The target was cytochrome c oxidase assembly factor 6 from Mucoromycotina.

Target sequence: MTTPVTDKPPTREERKKCWKLRDEYFACLDQLTILDPAIVEKQPERAASCLDKKKHYEDACMASWVCIVISMHMVEYFNKRRVLDERQKQYLKLSEQQSGKK

Starting antibody Fv, numbered sequentially along each chain: VH: QVQLQESGPGLVKPSETLSLTCTVSGGSSTKTMDSWIRQPPGKGLEWIGYILLREMTAYNPSLKSRVTISVDTAKNQFSLNLNSVTAADTAVYYCARLWATYDPKTGKIIQKQVWGQGTPVTVSS VL: DIVMTQSPLSLPVTPGEPASMSCRSSQSLLSSRGYNILDWYLQKPGQSPQLLIYLASNRASGVSDRFSGSGSGTNFTLKISRVEAEDVGVYYCMQLLRTPLTFGPGTKVDIK

This is the structural model for those sequences.
């Protein structure tokens, strides 16, 4: 695999492609009921039907950025944010249930 | 050319909030990793956290419940708040910026990084 | 967390002679894009750290070609071809592959 050309600033269109492919990958994981993308890193066979989408997402988000360190941390942020958003939903649901008992 | 300067109080009482600001002069890139790092007296460096692309934050888990990093884009500043400080938080605090430039003559990406001079913070009654 | 270690912790040197120091990580720092996400810094006495080497082997702007970095995966080396008095200070390696970002404990370089 040749190294993607990442030596230019990403265009607005390239950033939108990154976000779109992120959403498509996360929607694929939703269908498999896999919340944490770190599971796919350790056990890719559990998400075999999403691996093409994962590759497209990572390639688009990393190819669009000038600095490799920054682009890698952006992907890590998106992956972690997905888990944090679900934990917040569960916390709010629990708080609502406790308030409702009163 | 790019310069960073930390500012804030040098003495903070235990249980209070440490607030520091890093002012960036020169350069105008928004494609940055902006970090806070600290160094207790006579000891090594500890990463506190960063704000990535002026938006996305991550924090050291050892400090996560107490740390907030934020940006003021109009003033070209990013800030650190550390709640509920103790003597263990006494250190020199540094801000740092990481970014990259493209050299069209060589076709190479050059990674750049600048640190502030550091600001000593003592936590004491 | 990725633990970084450095050896030696103290390195006495003689001006004009070569010097070498090691950095090891508890996990591979080789990214999926083929880069080792490791920096080297020098903190001179009384100063803030300054970047010497990024991505394991690239010299930062303005850094003397006397400095070179090498290694891959979990084992990295910083070499100084001819030590000068201005090279005194503490050398840190840092991994930037995964949060939390972590530093090694430092190698203190002093003139004999």
């Amino acid at each position: 695999m040749t190294t993607p050309v990442t030596d230019k600033p990403p265009t607005r269109e390239e950033r939108k492609k990154c976000w779109k492919l992120r959403d498509e990958y996360f929607a694929c994981l939703d269908q498999l009921t896999i919340l944490d993308p770190a599971i796919v890193e350790k056990q890719p066979e559990r998400a075999a039907s999403c691996l093409d989408k994962k590759k497209h997402y990572e390639d688009a988000c990393m190819a669009s950025w000038v600095c490799i360190v920054i682009s890698m941390h952006m992907v890590e942020y998106f992956n972690k944010r997905r888990v944090l958003d679900e934990r917040q939903k569960q916390y709010l649901k629990l708080s609502e249930q406790q308030s409702g008992k009163k | 050319q790019v310069q960073l300067q930390e500012s804030g109080p040098g003495l903070v009482k235990p249980s209070e909030t440490l607030s520091l600001t890093c002012t960036v002069s020169g350069g105008s890139s928004t494609k940055t990793m902006d970090s806070w790092i600290r160094q207790p007296p006579g000891k090594g460096l500890e990463w506190i956290g960063y704000i990535l692309l002026r938006e996305m934050t991550a924090y050291n888990p050892s400090l996560k419940s107490r740390v907030t990093i934020s940006v003021d884009t109009a003033k070209n500043q990013f800030s650190l708040n550390l709640n509920s400080v103790t003597a263990a938080d006494t250190a020199v605090y540094y801000c740092a910026r990481l970014w990259a430039t493209y050299d069209p003559k060589t076709g190479k990406i050059i990674q750049k990084q600048v640190w502030g001079q550091g600001t000593p913070v003592t936590v004491s009654s | 967390d990725i633990v970084m270690t450095q050896s030696p912790l103290s390195l006495p040197v003689t001006p004009g002679e070569p010097a070498s120091m090691s950095c090891r990580s508890s996990q591979s720092l080789l990214s999926s894009r083929g880069y080792n996400i490791l920096d080297w810094y020098l903190q001179k006495p009384g100063q803030s750290p300054q970047l010497l080497i990024y991505l394991a082997s690239n010299r930062a702007s303005g850094v003397s070609d006397r400095f070179s970095g090498s290694g891959s995966g979990t084992n990295f080396t910083l070499k100084i071809s001819r030590v000068e008095a201005e090279d005194v200070g503490v050398y840190y390696c840092m991994q930037l592959l995964r949060t939390p970002l972590t530093f090694g404990p430092g190698t203190k370089v002093d003139i004999k």

All structures and changes in binding described here were computed, and none was measured.

## Mutant 1: light-chain p.Arg33Gln

Arg33, in CDR-L1, lay against target Met62 and Ile68. The p.Arg33Gln variant showed essentially unchanged predicted binding and was not kept. Glutamine still reached Met62 but lost Ile68, suggesting that arginine's charge and extra length offered little net benefit in this background.

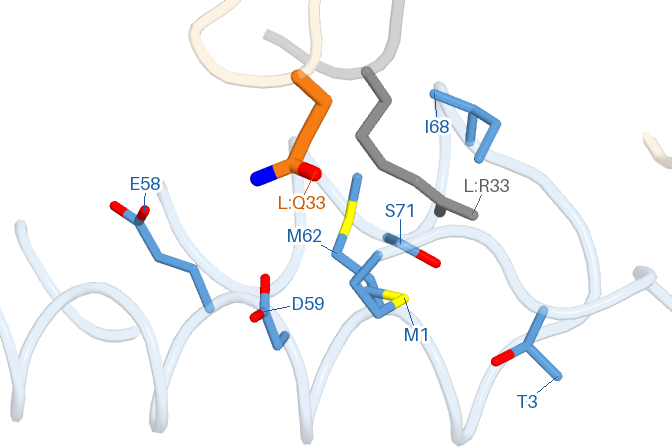
Light-chain p.Arg33Gln near target Met62 and Ile68, with the old side chain gray, the new one orange and target residues blue. These views use one predicted model apiece and draw its polar contacts as dashes; the discussion ignores those that don't recur across predictions.

## Mutant 2: heavy-chain p.Ile109Tyr

Ile109, in CDR-H3, contacted target Asp7 and Val66. With p.Ile109Tyr, the interface was predicted to bind about as well, so isoleucine stayed. The ring added contacts with Lys8 and Pro9, but covering more of this target loop apparently earned nothing.

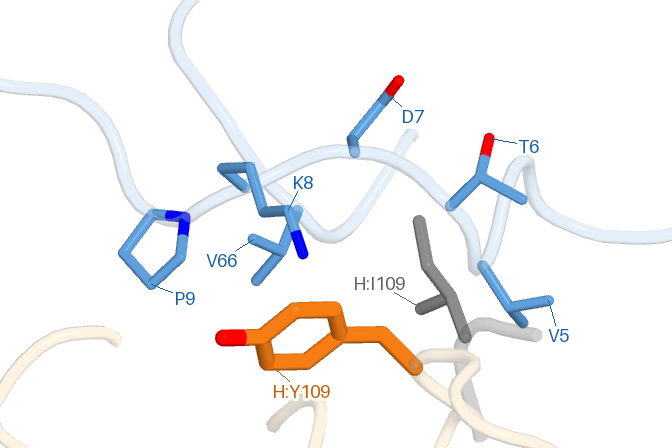
Heavy-chain p.Ile109Tyr with target Asp7, Lys8, Pro9 and Val66.

## Mutant 3: heavy-chain p.Lys31Glu

Lys31, in CDR-H1, rested on target Pro10 and Trp65, close to the like charge of Arg15. Swapping in p.Lys31Glu gave a much stronger predicted binder, which became the best design so far.

Glutamate formed a salt bridge with Arg15, and turning repulsion into attraction probably drove the gain. The pose also shifted: heavy-chain Leu53 reached target Met74 and Tyr102 reached Pro9. Heavy-chain Leu98 left target Ile70, and light-chain Thr99 lost its backbone hydrogen bond to Glu76.

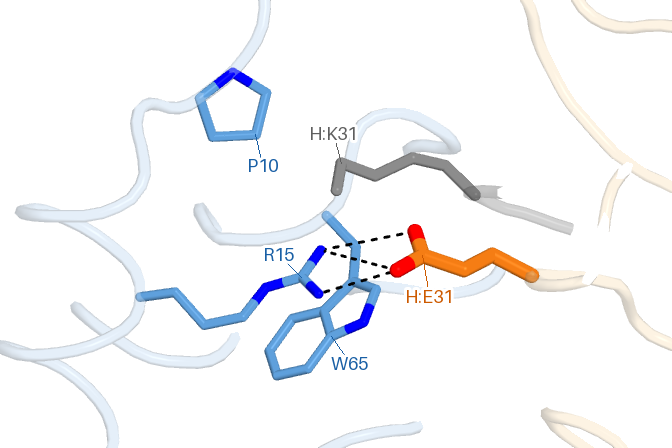
Heavy-chain p.Lys31Glu with target Pro10, Arg15 and Trp65.

## Mutant 4: heavy-chain p.Arg54Asn

Arg54, in CDR-H2, had no consistent contact with the target. The p.Arg54Asn mutation weakened predicted affinity and was dropped. Asparagine made no lasting contact either, while heavy-chain Gly107 gained a backbone hydrogen bond with target Asp7. These contacts did not explain the loss.

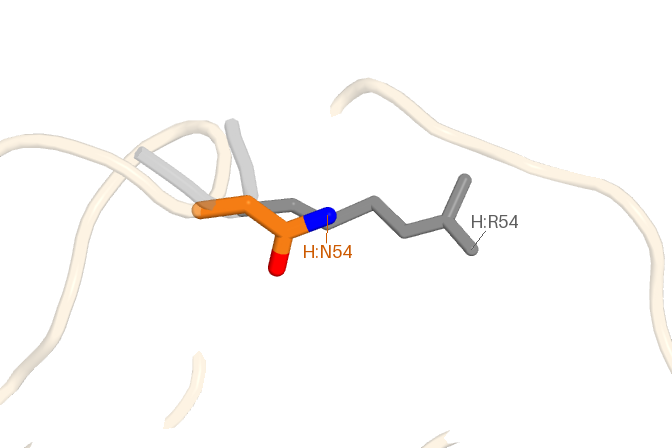
Heavy-chain p.Arg54Asn, with no target residue close enough to draw.

## Mutant 5: heavy-chain p.Lys108Tyr

Lys108, in CDR-H3, only grazed target Thr3 and Asp7. The p.Lys108Tyr variant showed reduced predicted binding and was set aside. Tyrosine settled against Thr3, and light-chain Arg33 gained a hydrogen bond to the target's Met62 backbone. Despite those additions, a flexible, positive side chain may have suited the neighborhood of Asp7 better than a neutral ring.

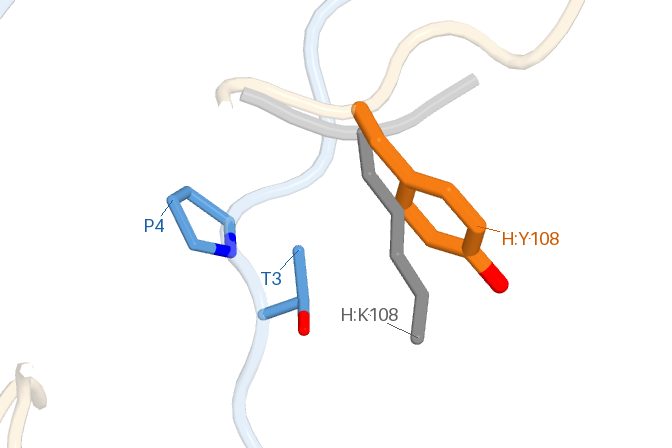
Heavy-chain p.Lys108Tyr with target Thr3 and Pro4, the old binder overlaid on the new pose.

## Mutant 6: light-chain p.Leu55His

Leu55, in CDR-L2, sat against target Ile68. For p.Leu55His, the modelled interface bound much the same, and leucine was retained. Histidine kept the contact, so the site seemed to accept a more polar group of similar size.

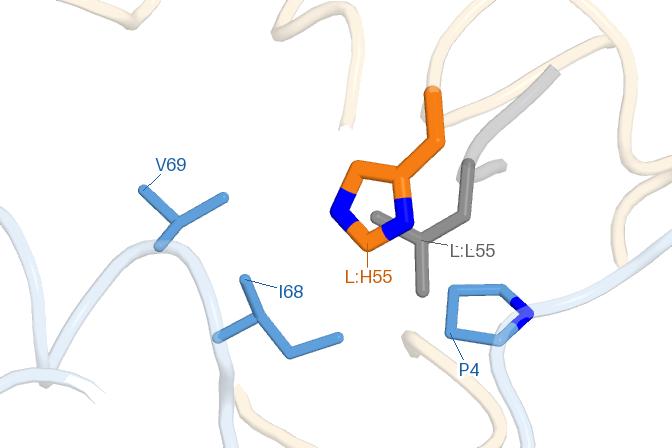
Light-chain p.Leu55His with target Pro4, Ile68 and Val69.

## Mutant 7: heavy-chain p.Lys108Arg

This mutant returned to Lys108 and its glancing contacts with target Thr3 and Asp7. With p.Lys108Arg swapped in, predicted binding was about level with the best design so far, which stayed in place. Arginine merely brushed target Val5. Set beside the tyrosine result, this suggested that charge or flexibility mattered more here than close packing.

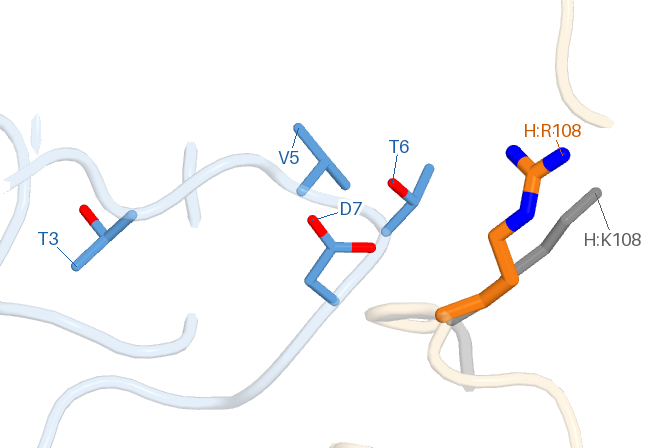
Heavy-chain p.Lys108Arg with target Thr3, Val5, Thr6 and Asp7.

## Mutant 8: heavy-chain p.Tyr102Met

Tyr102, in CDR-H3, lay across target Lys8 and Pro9. The p.Tyr102Met mutation left predicted affinity roughly as it was and was not adopted. Methionine kept those contacts and added Thr6, while heavy-chain Ile109 reached target Pro4. Nonpolar bulk appeared sufficient here, even without a ring.

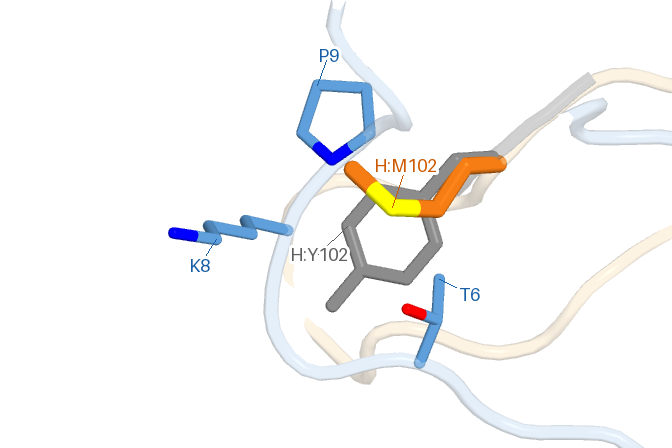
Heavy-chain p.Tyr102Met with target Thr6, Lys8 and Pro9, the old binder overlaid on the new pose.

## Mutant 9: heavy-chain p.Leu52Thr

Leu52, in CDR-H2, nestled against Ile70, His73 and Tyr77 on a target helix. The p.Leu52Thr variant showed sharply reduced predicted binding and was discarded. The complex could not be modelled with confidence, so the new contacts were unknown. Threonine, shorter and more polar, probably could not cover this largely hydrophobic patch.

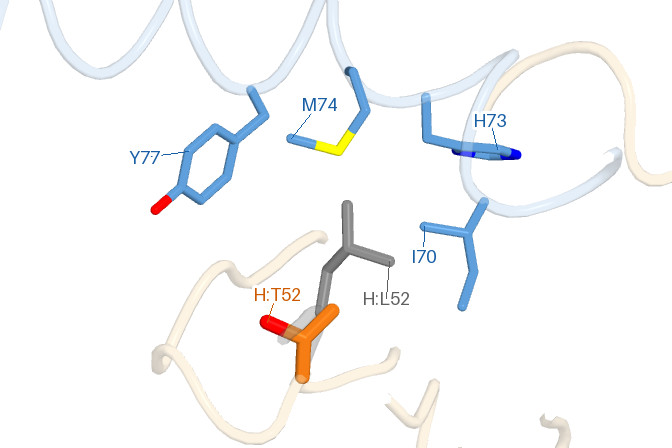
Heavy-chain p.Leu52Thr laid onto the earlier design's pose, with target Ile70, His73, Met74 and Tyr77.

## Mutant 10: heavy-chain p.Glu31Ile

Glu31 held the salt bridge to target Arg15. With p.Glu31Ile, the interface was predicted to bind far worse, so glutamate stayed. Isoleucine leaned on target Trp65 and Ile70 instead. Heavy-chain Leu98 regained Ile70 as Met33 lost it, and Tyr102 moved from target Lys8 and Pro9 to Asp7.

Isoleucine, like glutamate, avoided lysine's repulsion. The loss therefore suggested that the salt bridge itself was valuable and that hydrophobic contact could not replace it.

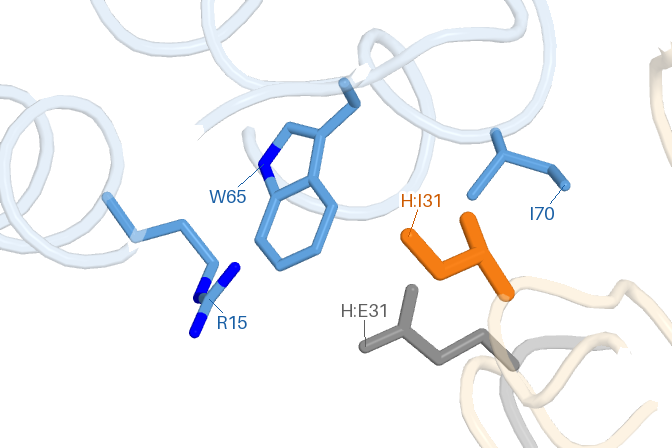
Heavy-chain p.Glu31Ile with target Arg15, Trp65 and Ile70.

## Mutant 11: heavy-chain p.Gly107Tyr

Gly107, in CDR-H3, skimmed target Pro4, Val5 and Asp7. Swapping in p.Gly107Tyr produced a much weaker predicted binder, which was not kept. The new tyrosine only grazed Asp7, which heavy-chain Tyr102 now contacted too. Glycine may have allowed a backbone shape or close approach that a bulky residue prevented.

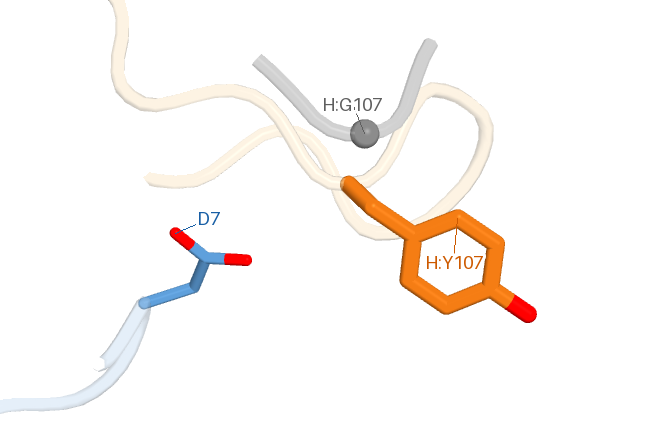
Heavy-chain p.Gly107Tyr with target Asp7, the old binder overlaid on the new pose.

## Mutant 12: heavy-chain p.Tyr102Lys

The starting point was again Tyr102 against target Lys8 and Pro9. The p.Tyr102Lys mutation lowered predicted affinity and was dropped. Lysine contacted Thr6 instead, the pose shifted, and heavy-chain Glu31 lost its salt bridge to target Arg15. Since neutral methionine had been tolerated, the likely problem was a positive charge beside target Lys8.

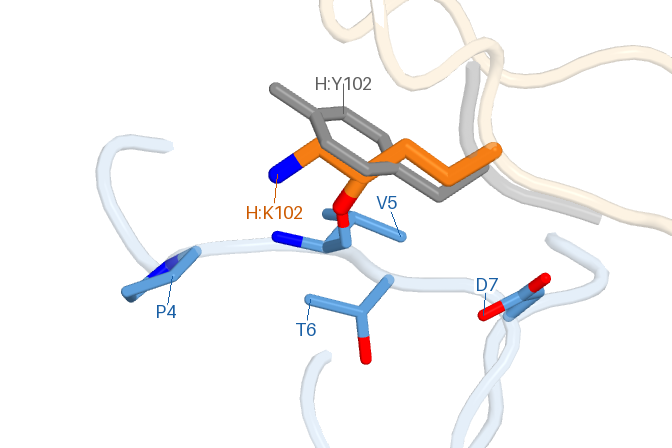
Heavy-chain p.Tyr102Lys with target Pro4, Val5, Thr6 and Asp7, the old binder overlaid on the new pose.

## Mutant 13: heavy-chain p.Ala100Met

Ala100, in CDR-H3, fitted against the target loop at Val66 and Cys67. The p.Ala100Met variant showed greatly reduced predicted binding, and alanine remained. No reliable arrangement of the complex emerged. A space that suited a methyl group was plausibly too tight for methionine.

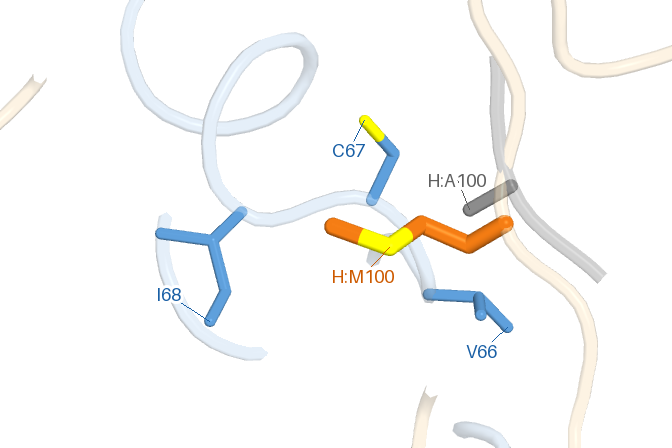
Heavy-chain p.Ala100Met with target Val66, Cys67 and Ile68.

## Mutant 14: heavy-chain p.Thr57Gln

Thr57, in CDR-H2, hydrogen-bonded through its backbone to target Lys80. For p.Thr57Gln, the interface was predicted to bind about the same, so threonine stayed. Glutamine preserved the bond, as might be expected for a contact that did not use the side chain.

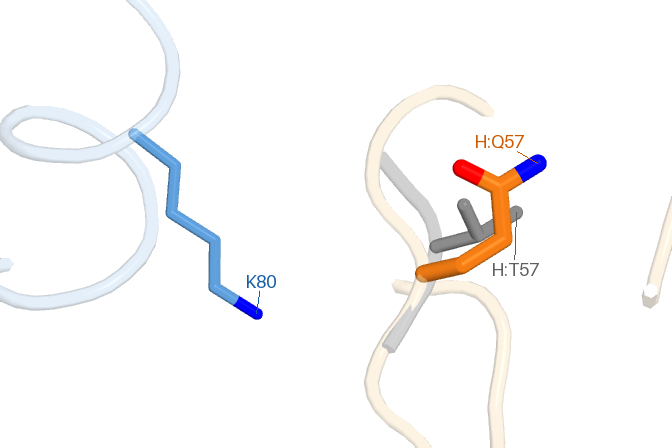
Heavy-chain p.Thr57Gln with target Lys80.

## Mutant 15: heavy-chain p.Tyr50Thr

Tyr50, in CDR-H2, both pressed against target His73 and hydrogen-bonded to it. With p.Tyr50Thr swapped in, the design was a far weaker predicted binder and was discarded. Threonine made no persistent target contact. It also has a hydroxyl, but presumably lacked the reach and broad surface that the ring offered His73.

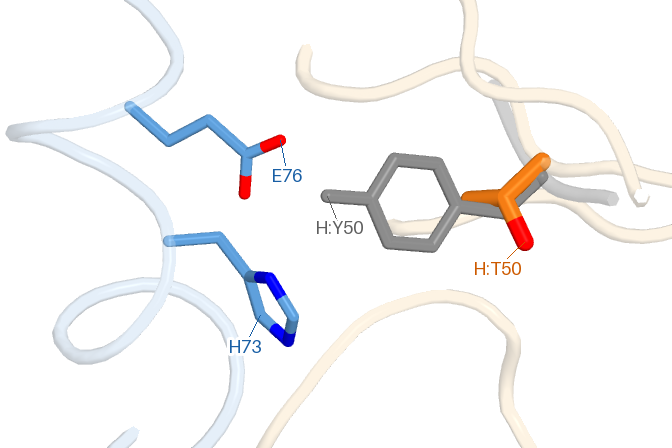
Heavy-chain p.Tyr50Thr with target His73 and Glu76.

## Mutant 16: heavy-chain p.Trp99Val

Trp99, in CDR-H3, made only marginal contact with target Cys67. The p.Trp99Val mutation weakened predicted affinity and was not carried forward. Valine had no regular target contact, although heavy-chain Leu98 reached target Ile70, Tyr102 reached Asp7, and light-chain Thr99 recovered its backbone hydrogen bond to Glu76. The contacts explained little, but tryptophan may have supported the shape of CDR-H3.

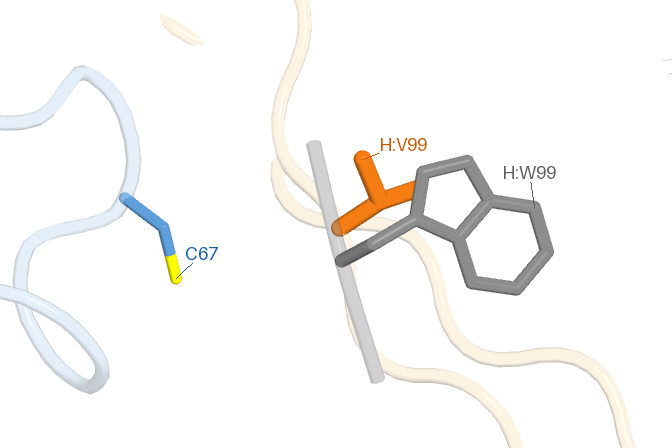
Heavy-chain p.Trp99Val with target Cys67.

## Mutant 17: heavy-chain p.Thr57Pro

Thr57 still had its backbone hydrogen bond to target Lys80. The p.Thr57Pro variant showed about the same predicted binding and was not adopted. Proline, which restricts the backbone, lost the bond and made no stable target contact. The interaction therefore seemed dispensable.

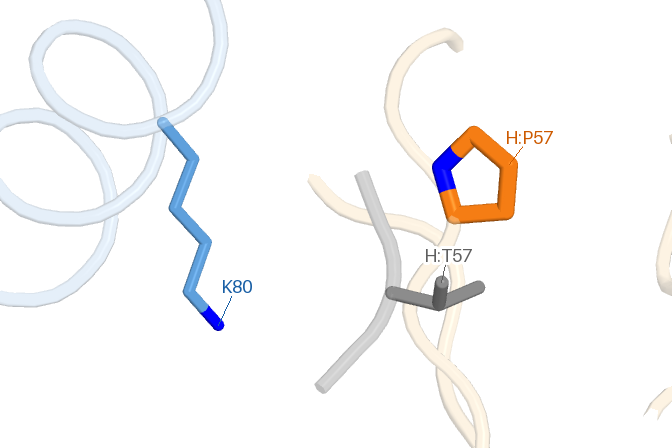
Heavy-chain p.Thr57Pro with target Lys80.

## Mutant 18: light-chain p.Arg33Gln

This repeated the first mutation on a design now carrying heavy-chain Glu31, in which light-chain Arg33 lay against target Ala63. With p.Arg33Gln, the interface was predicted to bind better, and this became the best design so far.

Glutamine contacted target Met62. Heavy-chain Ile109 gained target Pro4 and Val5, while light-chain Ser31 lost Met72. The shorter, neutral side chain may have fitted better once the pose had shifted, which would explain why the same mutation had earlier made little difference.

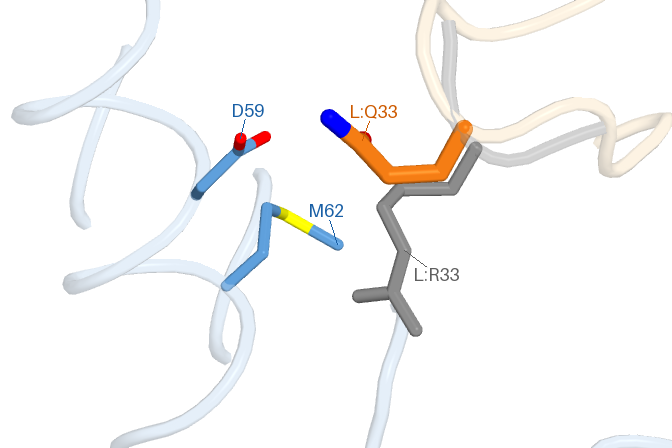
Light-chain p.Arg33Gln with target Asp59 and Met62, the old binder overlaid on the new pose.

## The final design

The best design overall combined heavy-chain p.Lys31Glu with light-chain p.Arg33Gln. It was predicted to bind far better than the starting antibody, with moderate confidence in the modelled interface.

Final sequence: VH: QVQLQESGPGLVKPSETLSLTCTVSGGSSTETMDSWIRQPPGKGLEWIGYILLREMTAYNPSLKSRVTISVDTAKNQFSLNLNSVTAADTAVYYCARLWATYDPKTGKIIQKQVWGQGTPVTVSS VL: DIVMTQSPLSLPVTPGEPASMSCRSSQSLLSSQGYNILDWYLQKPGQSPQLLIYLASNRASGVSDRFSGSGSGTNFTLKISRVEAEDVGVYYCMQLLRTPLTFGPGTKVDIK

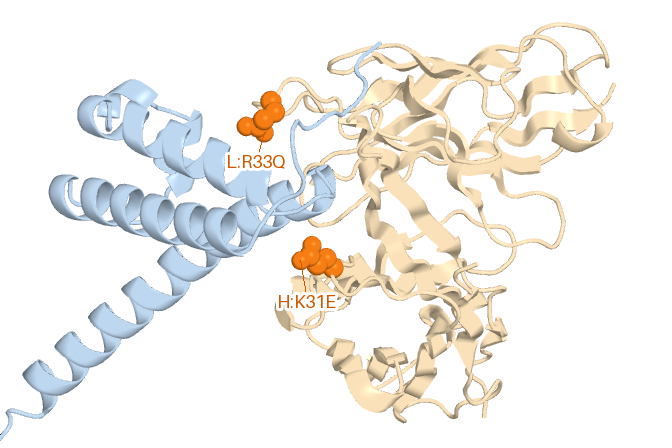
The final complex, with the target pale blue, the binder pale orange and side chains that differ from the start as orange spheres.

## What this target wants

The predictions favored an acidic side chain at heavy-chain 31, paired with target Arg15. Along the target helix, they favored heavy-chain Tyr50 against His73 and hydrophobic Leu52 against Ile70, His73 and Met74. Heavy-chain Met33, Leu53 and Met56 and light-chain Leu96 and Thr99 also contacted this face, but were not tested.

In CDR-H3, the models preferred a small residue at 100, glycine at 107, tryptophan at 99, a large uncharged residue at 102 and a flexible positive one at 108. Light-chain 33 did better as glutamine only with heavy-chain Glu31 present. Heavy-chain 57 and 109 and light-chain 55 tolerated the substitutions tried.

The predictions argued against lysine facing target Arg15 or Lys8, trading the salt bridge for hydrophobic contact, shrinking heavy-chain 50 or 52, and enlarging 100 or 107. Extra contacts alone did not ensure better predicted binding, and residues with little or no target contact, such as heavy-chain Arg54 and Trp99, were not necessarily free to change.